The starting design is a nanobody (VHH) modelled against a DUF4325 domain-containing protein from Leptospira.

Target, possibly one domain of the protein: MVLKLLDYVSNGSSAMEGNEIFEILLNLLETNENISISFKGLGAVSSSFVNSAFIRLLDKYSFNEIQKRIKFIDTLKIHNNLIKQRFQFETSTRLTNTKV

Starting design: QVQLQESGGGLVQAGGSLRLSCAASGGTSSIADMGWFRQAPGKEREFVAASLLSGGRTYYADSVRGRFTISRDNAKNTVYLEMNSLKPEDTAVYYCAAARDDVFGVEDESEYDFWGQGTQVTVSS

The two are predicted to dock like this:
Amino acid sequence: MVLKLLDYVSNGSSAMEGNEIFEILLNLLETNENISISFKGLGAVSSSFVNSAFIRLLDKYSFNEIQKRIKFIDTLKIHNNLIKQRFQFETSTRLTNTKV
Amino acid sequence: QVQLQESGGGLVQAGGSLRLSCAASGGTSSIADMGWFRQAPGKEREFVAASLLSGGRTYYADSVRGRFTISRDNAKNTVYLEMNSLKPEDTAVYYCAAARDDVFGVEDESEYDFWGQGTQVTVSS
């Protein structure tokens, strides 16, 4: 199952666009084992978008499950760096702070 | 400790075919996903194809989709790239890459932990 972000968002600049993607992803994860998220045609996206769309999934799924079931494709280096930075920071912070 | 060795490169005429192989050795139980990248002279290294360990999922760059096929022999920790309908634009050094963990951004070379030395593919017109 491929979710093309430009089918739903204008430019990935806002948390509001991110919230829309999040709701779509929740529904897709209930009916699909694997989802590919395509950034084709998108330029730079905001951290607010990434947080609202993807980081928020950590509230319902473990990072291991997200990593196995969701793949990012058609990405630029700026997309890869932002997504990775946000997940690495958030997973490190949650695991370190909740277990002591 | 993980070592990747590419083979199968060479000179071929446009429209021809080549099959690349990449064998992993040394601690291969730590390898999850494998793929191929390439670098033409004066260009940045670019994604070609990937074969994920779980699910047998494969991904291709748009420029090679339909012409190249990636396959994997998990028992041998070897990945293959079957290249058909080759074009002069496919001329590059082809690098095998492997990741310690499941890749998240499939085309993101920074997620691949181990790299081969590369094998030259030259397509003449």

Residues are numbered sequentially along each chain, not by an antibody scheme. All structures and effects on binding described here are computed, not measured in a laboratory.

The binder's CDR3 lies along a target strand, with F104 and V106 forming backbone hydrogen bonds to target F72. The F104 ring sits among target F63, I66, Q67, I70, F72 and F87. In CDR2, R57 and Y59 hydrogen-bond to target S36, while binder E44, D62 and D108 form salt bridges with target K77, K40 and K84, respectively.

## Trial 1: S54R

Is S54R likely to make the binder stickier toward the target?

Prediction: No, likely unchanged.

In CDR2, S54 has no lasting contact with the target. Arginine reaches target K68, but brings two positive charges together, so added contact and repulsion may cancel. The starting design stays.

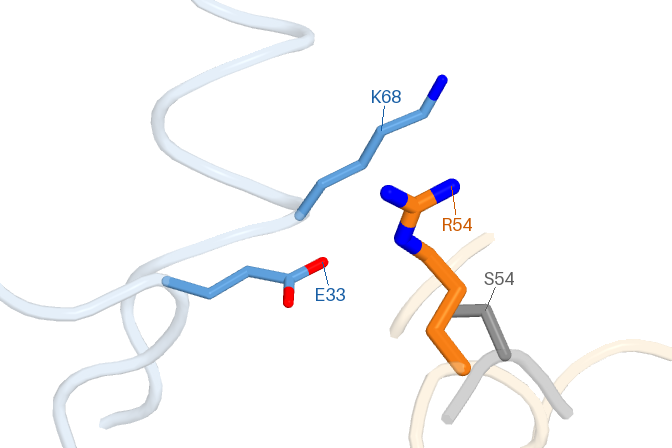
S54R near target E33 and K68, with the old side chain gray, the new one orange and target residues blue. These views use one predicted model apiece and draw its polar contacts as dashes; only those that persist from model to model count as bonds in the text.

## Trial 2: A32L

What is the verdict on A32L?

Prediction: Beneficial.

Neither alanine nor leucine at this CDR1 position touches the target consistently, so the contacts do not explain the gain. The larger hydrophobic side chain might help support the binder's own loops. A32L is carried forward.

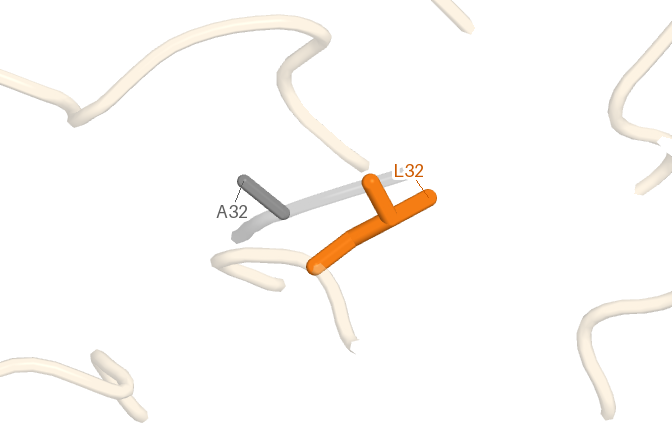
A32L, with no target residue close enough to be drawn.

## Trial 3: D33E/D102V/G105N

Could D33E/D102V/G105N boost affinity for the target?

Prediction: No, it likely reduces binding sharply.

Beforehand, D33 in CDR1 grazes target K71, while in CDR3, D102 rests against target Q67 and K68 and G105 brushes target F72. The variant cannot be placed reliably. Losing a negative charge beside K68 may hurt, but the three effects cannot be separated. The A32L design stays.

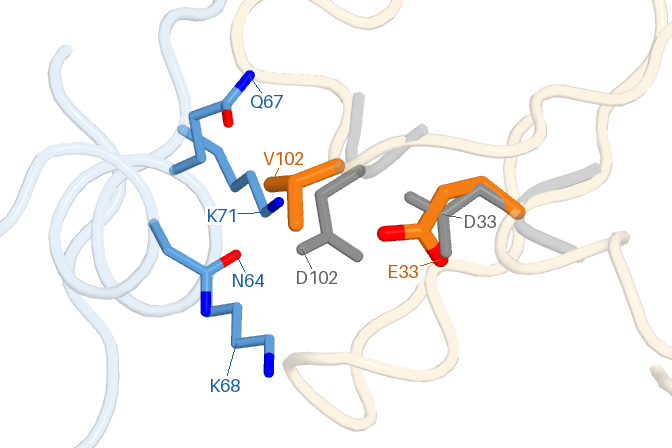
D102V and D33E laid onto the earlier pose, near target N64, Q67, K68 and K71.

## Trial 4: F104Y

Does the binder bind the target better with F104Y?

Prediction: Yes, better.

Tyrosine keeps this CDR3 residue's aromatic ring, its backbone bond to target F72 and its contacts with target F63, Q67, F72 and F87. It trades contact with target I66 and I70 for I83. Elsewhere, binder D102 gains a backbone hydrogen bond to Q67, and binder E111 takes over at target K84 as D108 loses its salt bridge and S110 its hydrogen bond.

The added hydroxyl may reseat the ring and loop favorably. F104Y joins A32L in the best design so far.

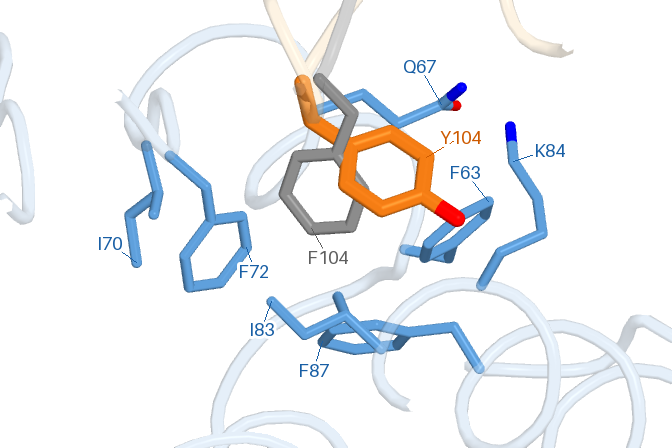
F104Y among target F63, Q67, I70, F72, I83, K84 and F87.

## Trial 5: L52Y/S110Y/E111P

Is L52Y/S110Y/E111P likely to make the binder stickier?

Prediction: No, likely far less sticky.

L52 in CDR2 lies against target K71. In CDR3, S110 skims target K84 and E111 forms a salt bridge with it. After the replacements, the binder's position is uncertain. Two bulky rings could crowd the interface and proline could distort the loop, though none is tested separately. All three are dropped.

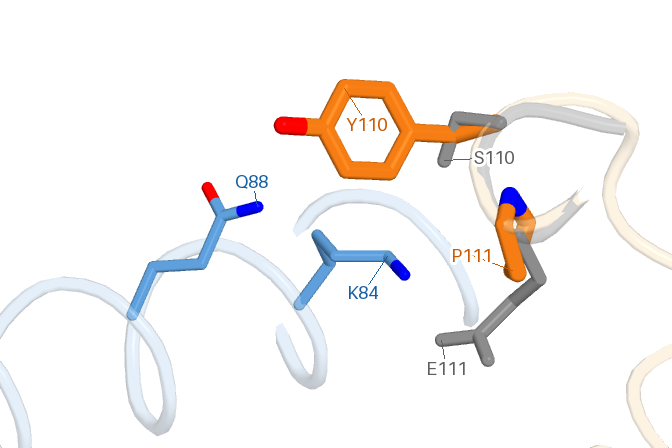
S110Y and E111P laid onto the earlier pose, near target K84 and Q88.

## Trial 6: G105L

What is the verdict on G105L?

Prediction: Strongly detrimental.

G105 only brushes target F72, but sits between the two CDR3 residues that bond to its backbone. With leucine, no dependable arrangement emerges. Adding bulk may require an adjustment that the loop, with its present neighbors, does not readily make. Glycine stays.

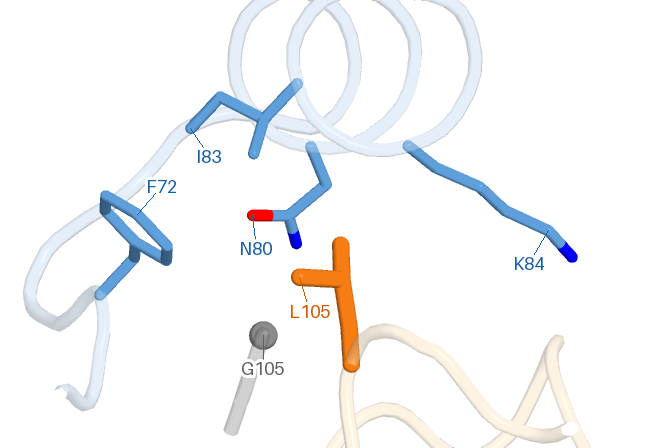
G105L near target F72, N80, I83 and K84.

## Trial 7: G105D

Could G105D boost affinity?

Prediction: No, it likely weakens binding greatly.

The same lightly touching glycine gives way to a charged side chain, and the modelled complex becomes unreliable. Aspartate may be costly to shield from water beside the nonpolar ring of target F72. It is not kept.

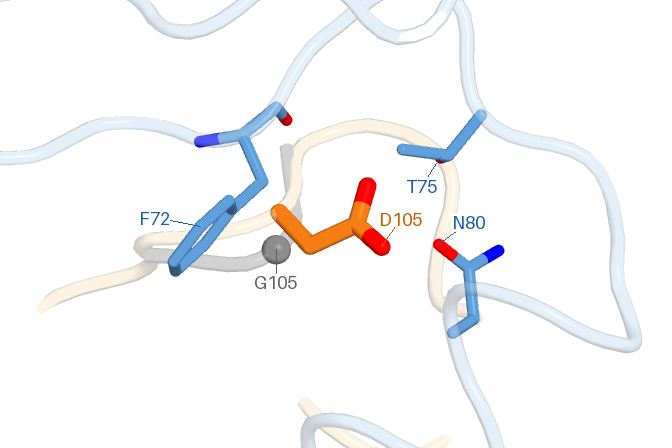
G105D laid onto the earlier pose, near target F72, T75 and N80.

## Trial 8: Y59F/E107Y/E111N

Does the binder bind better with Y59F/E107Y/E111N?

Prediction: No, much worse.

Y59 in CDR2 hydrogen-bonds to target S36 and leans on K71 and I73. In CDR3, E107 hydrogen-bonds to the backbone of target D74 despite their like charges, and E111 pairs with target K84. The replacements remove a hydroxyl and two carboxylates, leaving no convincing fit. Which loss matters is unresolved, and the set is dropped.

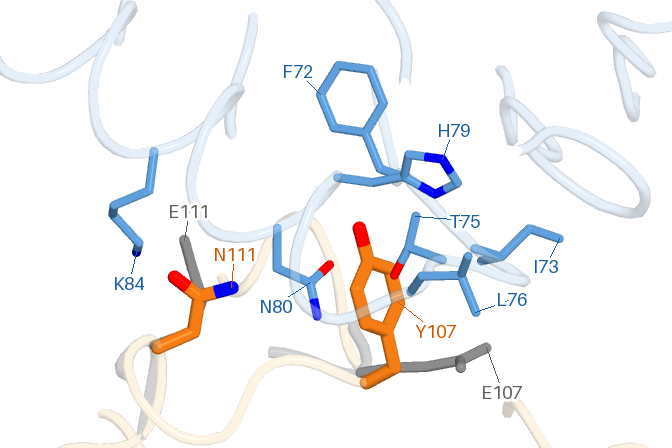
E107Y and E111N laid onto the earlier pose, near target F72, I73, T75, N80 and K84.

## Trial 9: D108G

Is D108G likely to make the binder stickier?

Prediction: No, likely about the same.

D108 in CDR3 rests against target N80, which glycine hardly reaches. Binder E111 also loses its close packing with target K84. These contacts appear dispensable here, and the best design so far keeps D108.

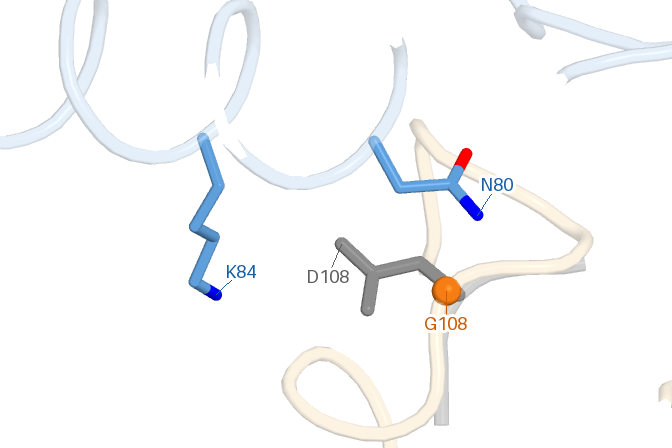
D108G near target N80 and K84.

## Trial 10: Y104R/E107R/D108E

What is the verdict on Y104R/E107R/D108E?

Prediction: Heavily detrimental.

These CDR3 replacements alter the ring nestled by target F63, F72 and F87, the glutamate bonded to target D74's backbone, and the aspartate against target N80. The binder finds no clear placement. Arginine in the largely nonpolar pocket is a plausible cause, but it is not isolated. None is kept.

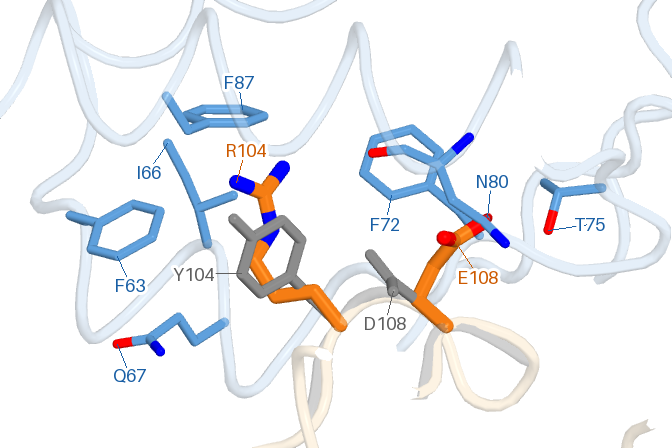
Y104R and D108E laid onto the earlier pose, near target F63, Q67, F72, N80 and F87.

## Trial 11: D108L

Could D108L boost affinity?

Prediction: No, it likely cuts binding substantially.

Leucine replaces the aspartate touching target N80, and confidence in the complex collapses. Since glycine is tolerated, losing the charge is unlikely to be the whole explanation. A bulky, greasy side chain may simply suit the polar surroundings of target N80 and K84 poorly. D108 stays.

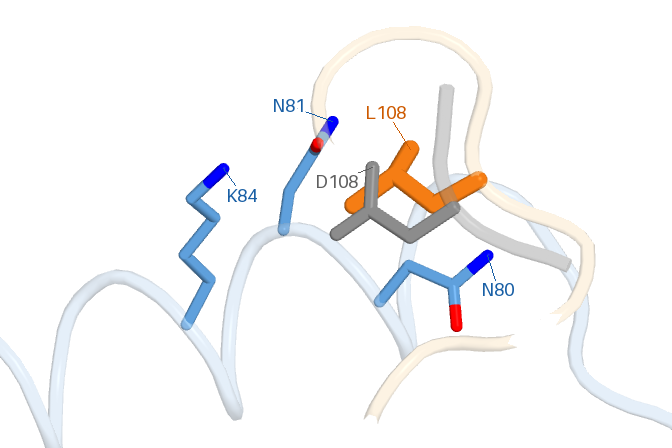
D108L near target N80, N81 and K84.

## Trial 12: E111K

Does the binder bind better with E111K?

Prediction: No, far worse.

E111 in CDR3 lies against target K84 and forms a salt bridge with it. The lysine variant has no trustworthy bound arrangement. Reversing the charge probably turns attraction into repulsion, which is a harsher change than merely removing the bridge. It is dropped.

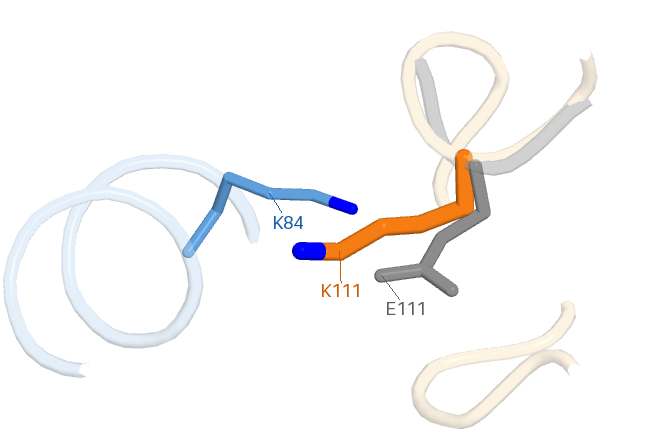
E111K laid onto the earlier pose, near target K84.

## Trial 13: Y104I/G105W/D108Q

Is Y104I/G105W/D108Q likely to make the binder stickier?

Prediction: No, likely much less sticky.

CDR3 loses its pocket-filling ring, gains the largest side chain where glycine skims target F72, and loses its charge beside target N80. The variant cannot be docked with any certainty. An underfilled pocket next to an overcrowded position could explain this, though the individual effects are unknown. The set is discarded.

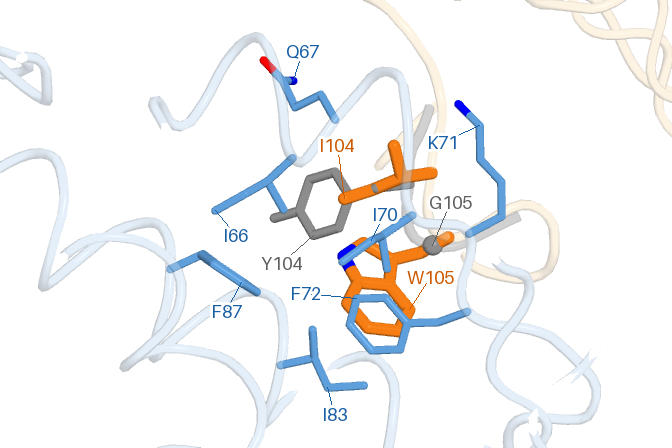
Y104I and G105W laid onto the earlier pose, near target Q67, I70, F72, I83 and F87.

## Trial 14: S110A

What is the verdict on S110A?

Prediction: Neutral.

S110 in CDR3 makes only glancing contact with target K84. Alanine settles against that lysine, and binder D108 regains its salt bridge to it. The lack of net gain suggests that several arrangements around K84 serve about equally well. S110 stays.

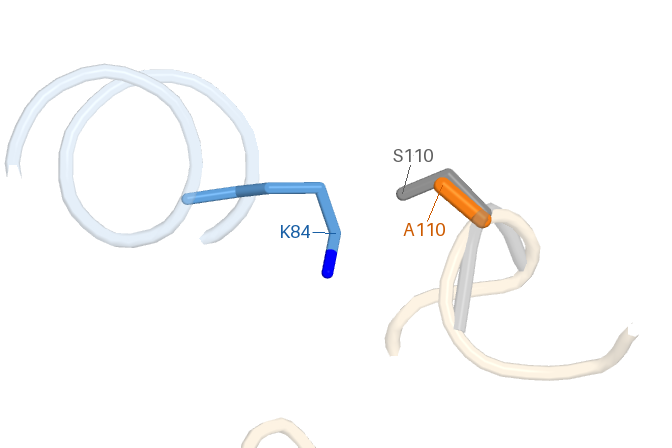
S110A beside target K84.

## Trial 15: V103P

Could V103P boost affinity?

Prediction: No, it likely reduces binding severely.

V103 in CDR3 makes a backbone hydrogen bond to target K71. With proline, the binding geometry is no longer well defined. Proline lacks an amide hydrogen and restricts the backbone, so it may disrupt the loop's alignment with the target strand. Valine stays.

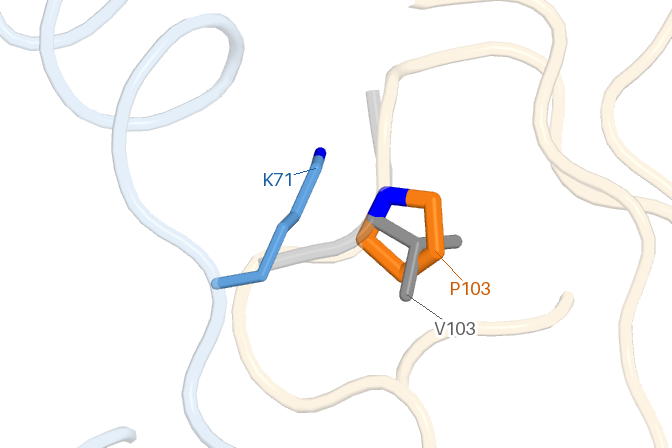
V103P beside target K71.

## Trial 16: S54R/G105L/E111L

Does the binder bind better with S54R/G105L/E111L?

Prediction: Yes, better.

R54 lies against target K68, which serine only grazes, again bringing like charges close. L105 extends glycine's faint contact with target F72 into a patch spanning F72, N80, I83 and K84. L111 gives up the salt bridge to K84 and scarcely reaches it. Binder D108 and S110 resume their salt bridge and hydrogen bond to K84, while D102 loses its backbone bond to target Q67.

G105L alone is strongly unfavorable, and S54R alone is neutral on the starting design, so context matters. Releasing K84 from E111 may let L105 settle in, but no variant isolates that pairing. All three replacements are carried forward.

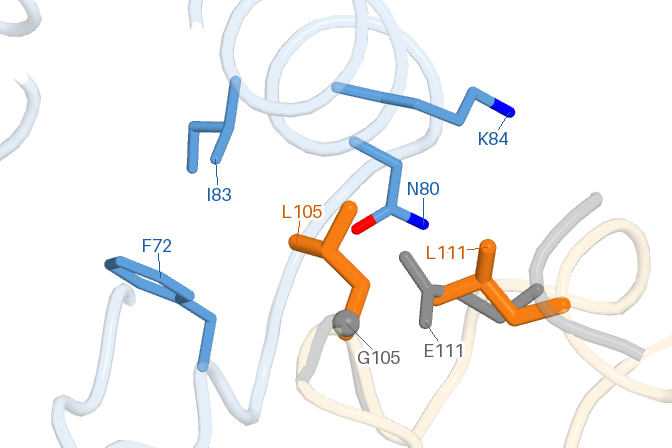
G105L and E111L near target F72, N80, I83 and K84.

## The resulting design

The overall best carries A32L/S54R/F104Y/G105L/E111L. It is predicted to bind far better than the start, with a confidently modelled interface.

Final design: QVQLQESGGGLVQAGGSLRLSCAASGGTSSILDMGWFRQAPGKEREFVAASLLRGGRTYYADSVRGRFTISRDNAKNTVYLEMNSLKPEDTAVYYCAAARDDVYLVEDESLYDFWGQGTQVTVSS

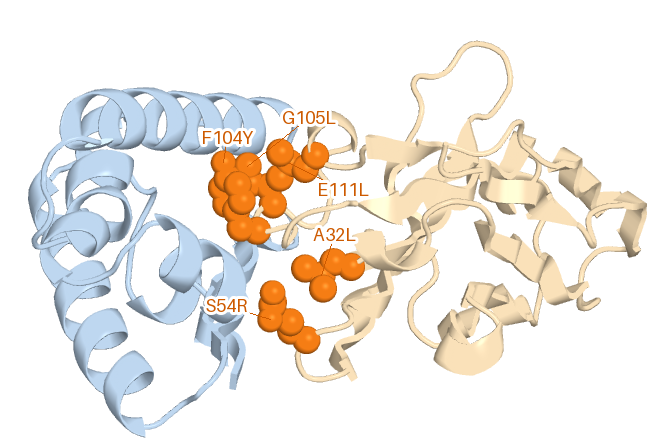
The whole final complex, with the target pale blue, the binder pale orange and side chains that differ from the start as orange spheres.

## What this target wants

The predictions favor a CDR3 aligned with the target's K71 to I73 strand, with binder positions 104 and 106 bonded to the backbone of F72. Position 104 suits an aromatic ring against target F63, Q67 and F72, preferably tyrosine. Leucine at 105 covers the neighboring patch, but is favored only in the design that also has R54 and L111. Leucine at 32 helps without steady target contact.

Around this core, the favored design keeps binder L52, Y59 and V106 against the strand and E107 bonded to target D74's backbone. Binder E44 and D62 pair with target K77 and K40, and binder R65 with target D74, although these contacts are not tested individually. Target K84 retains an acidic partner, which can be either binder D108 or E111.

The predictions disfavor proline at binder position 103, aspartate at 105, leucine at 108 and lysine at 111. They also warrant caution about removing the ring at 104, although that is only tried alongside other replacements.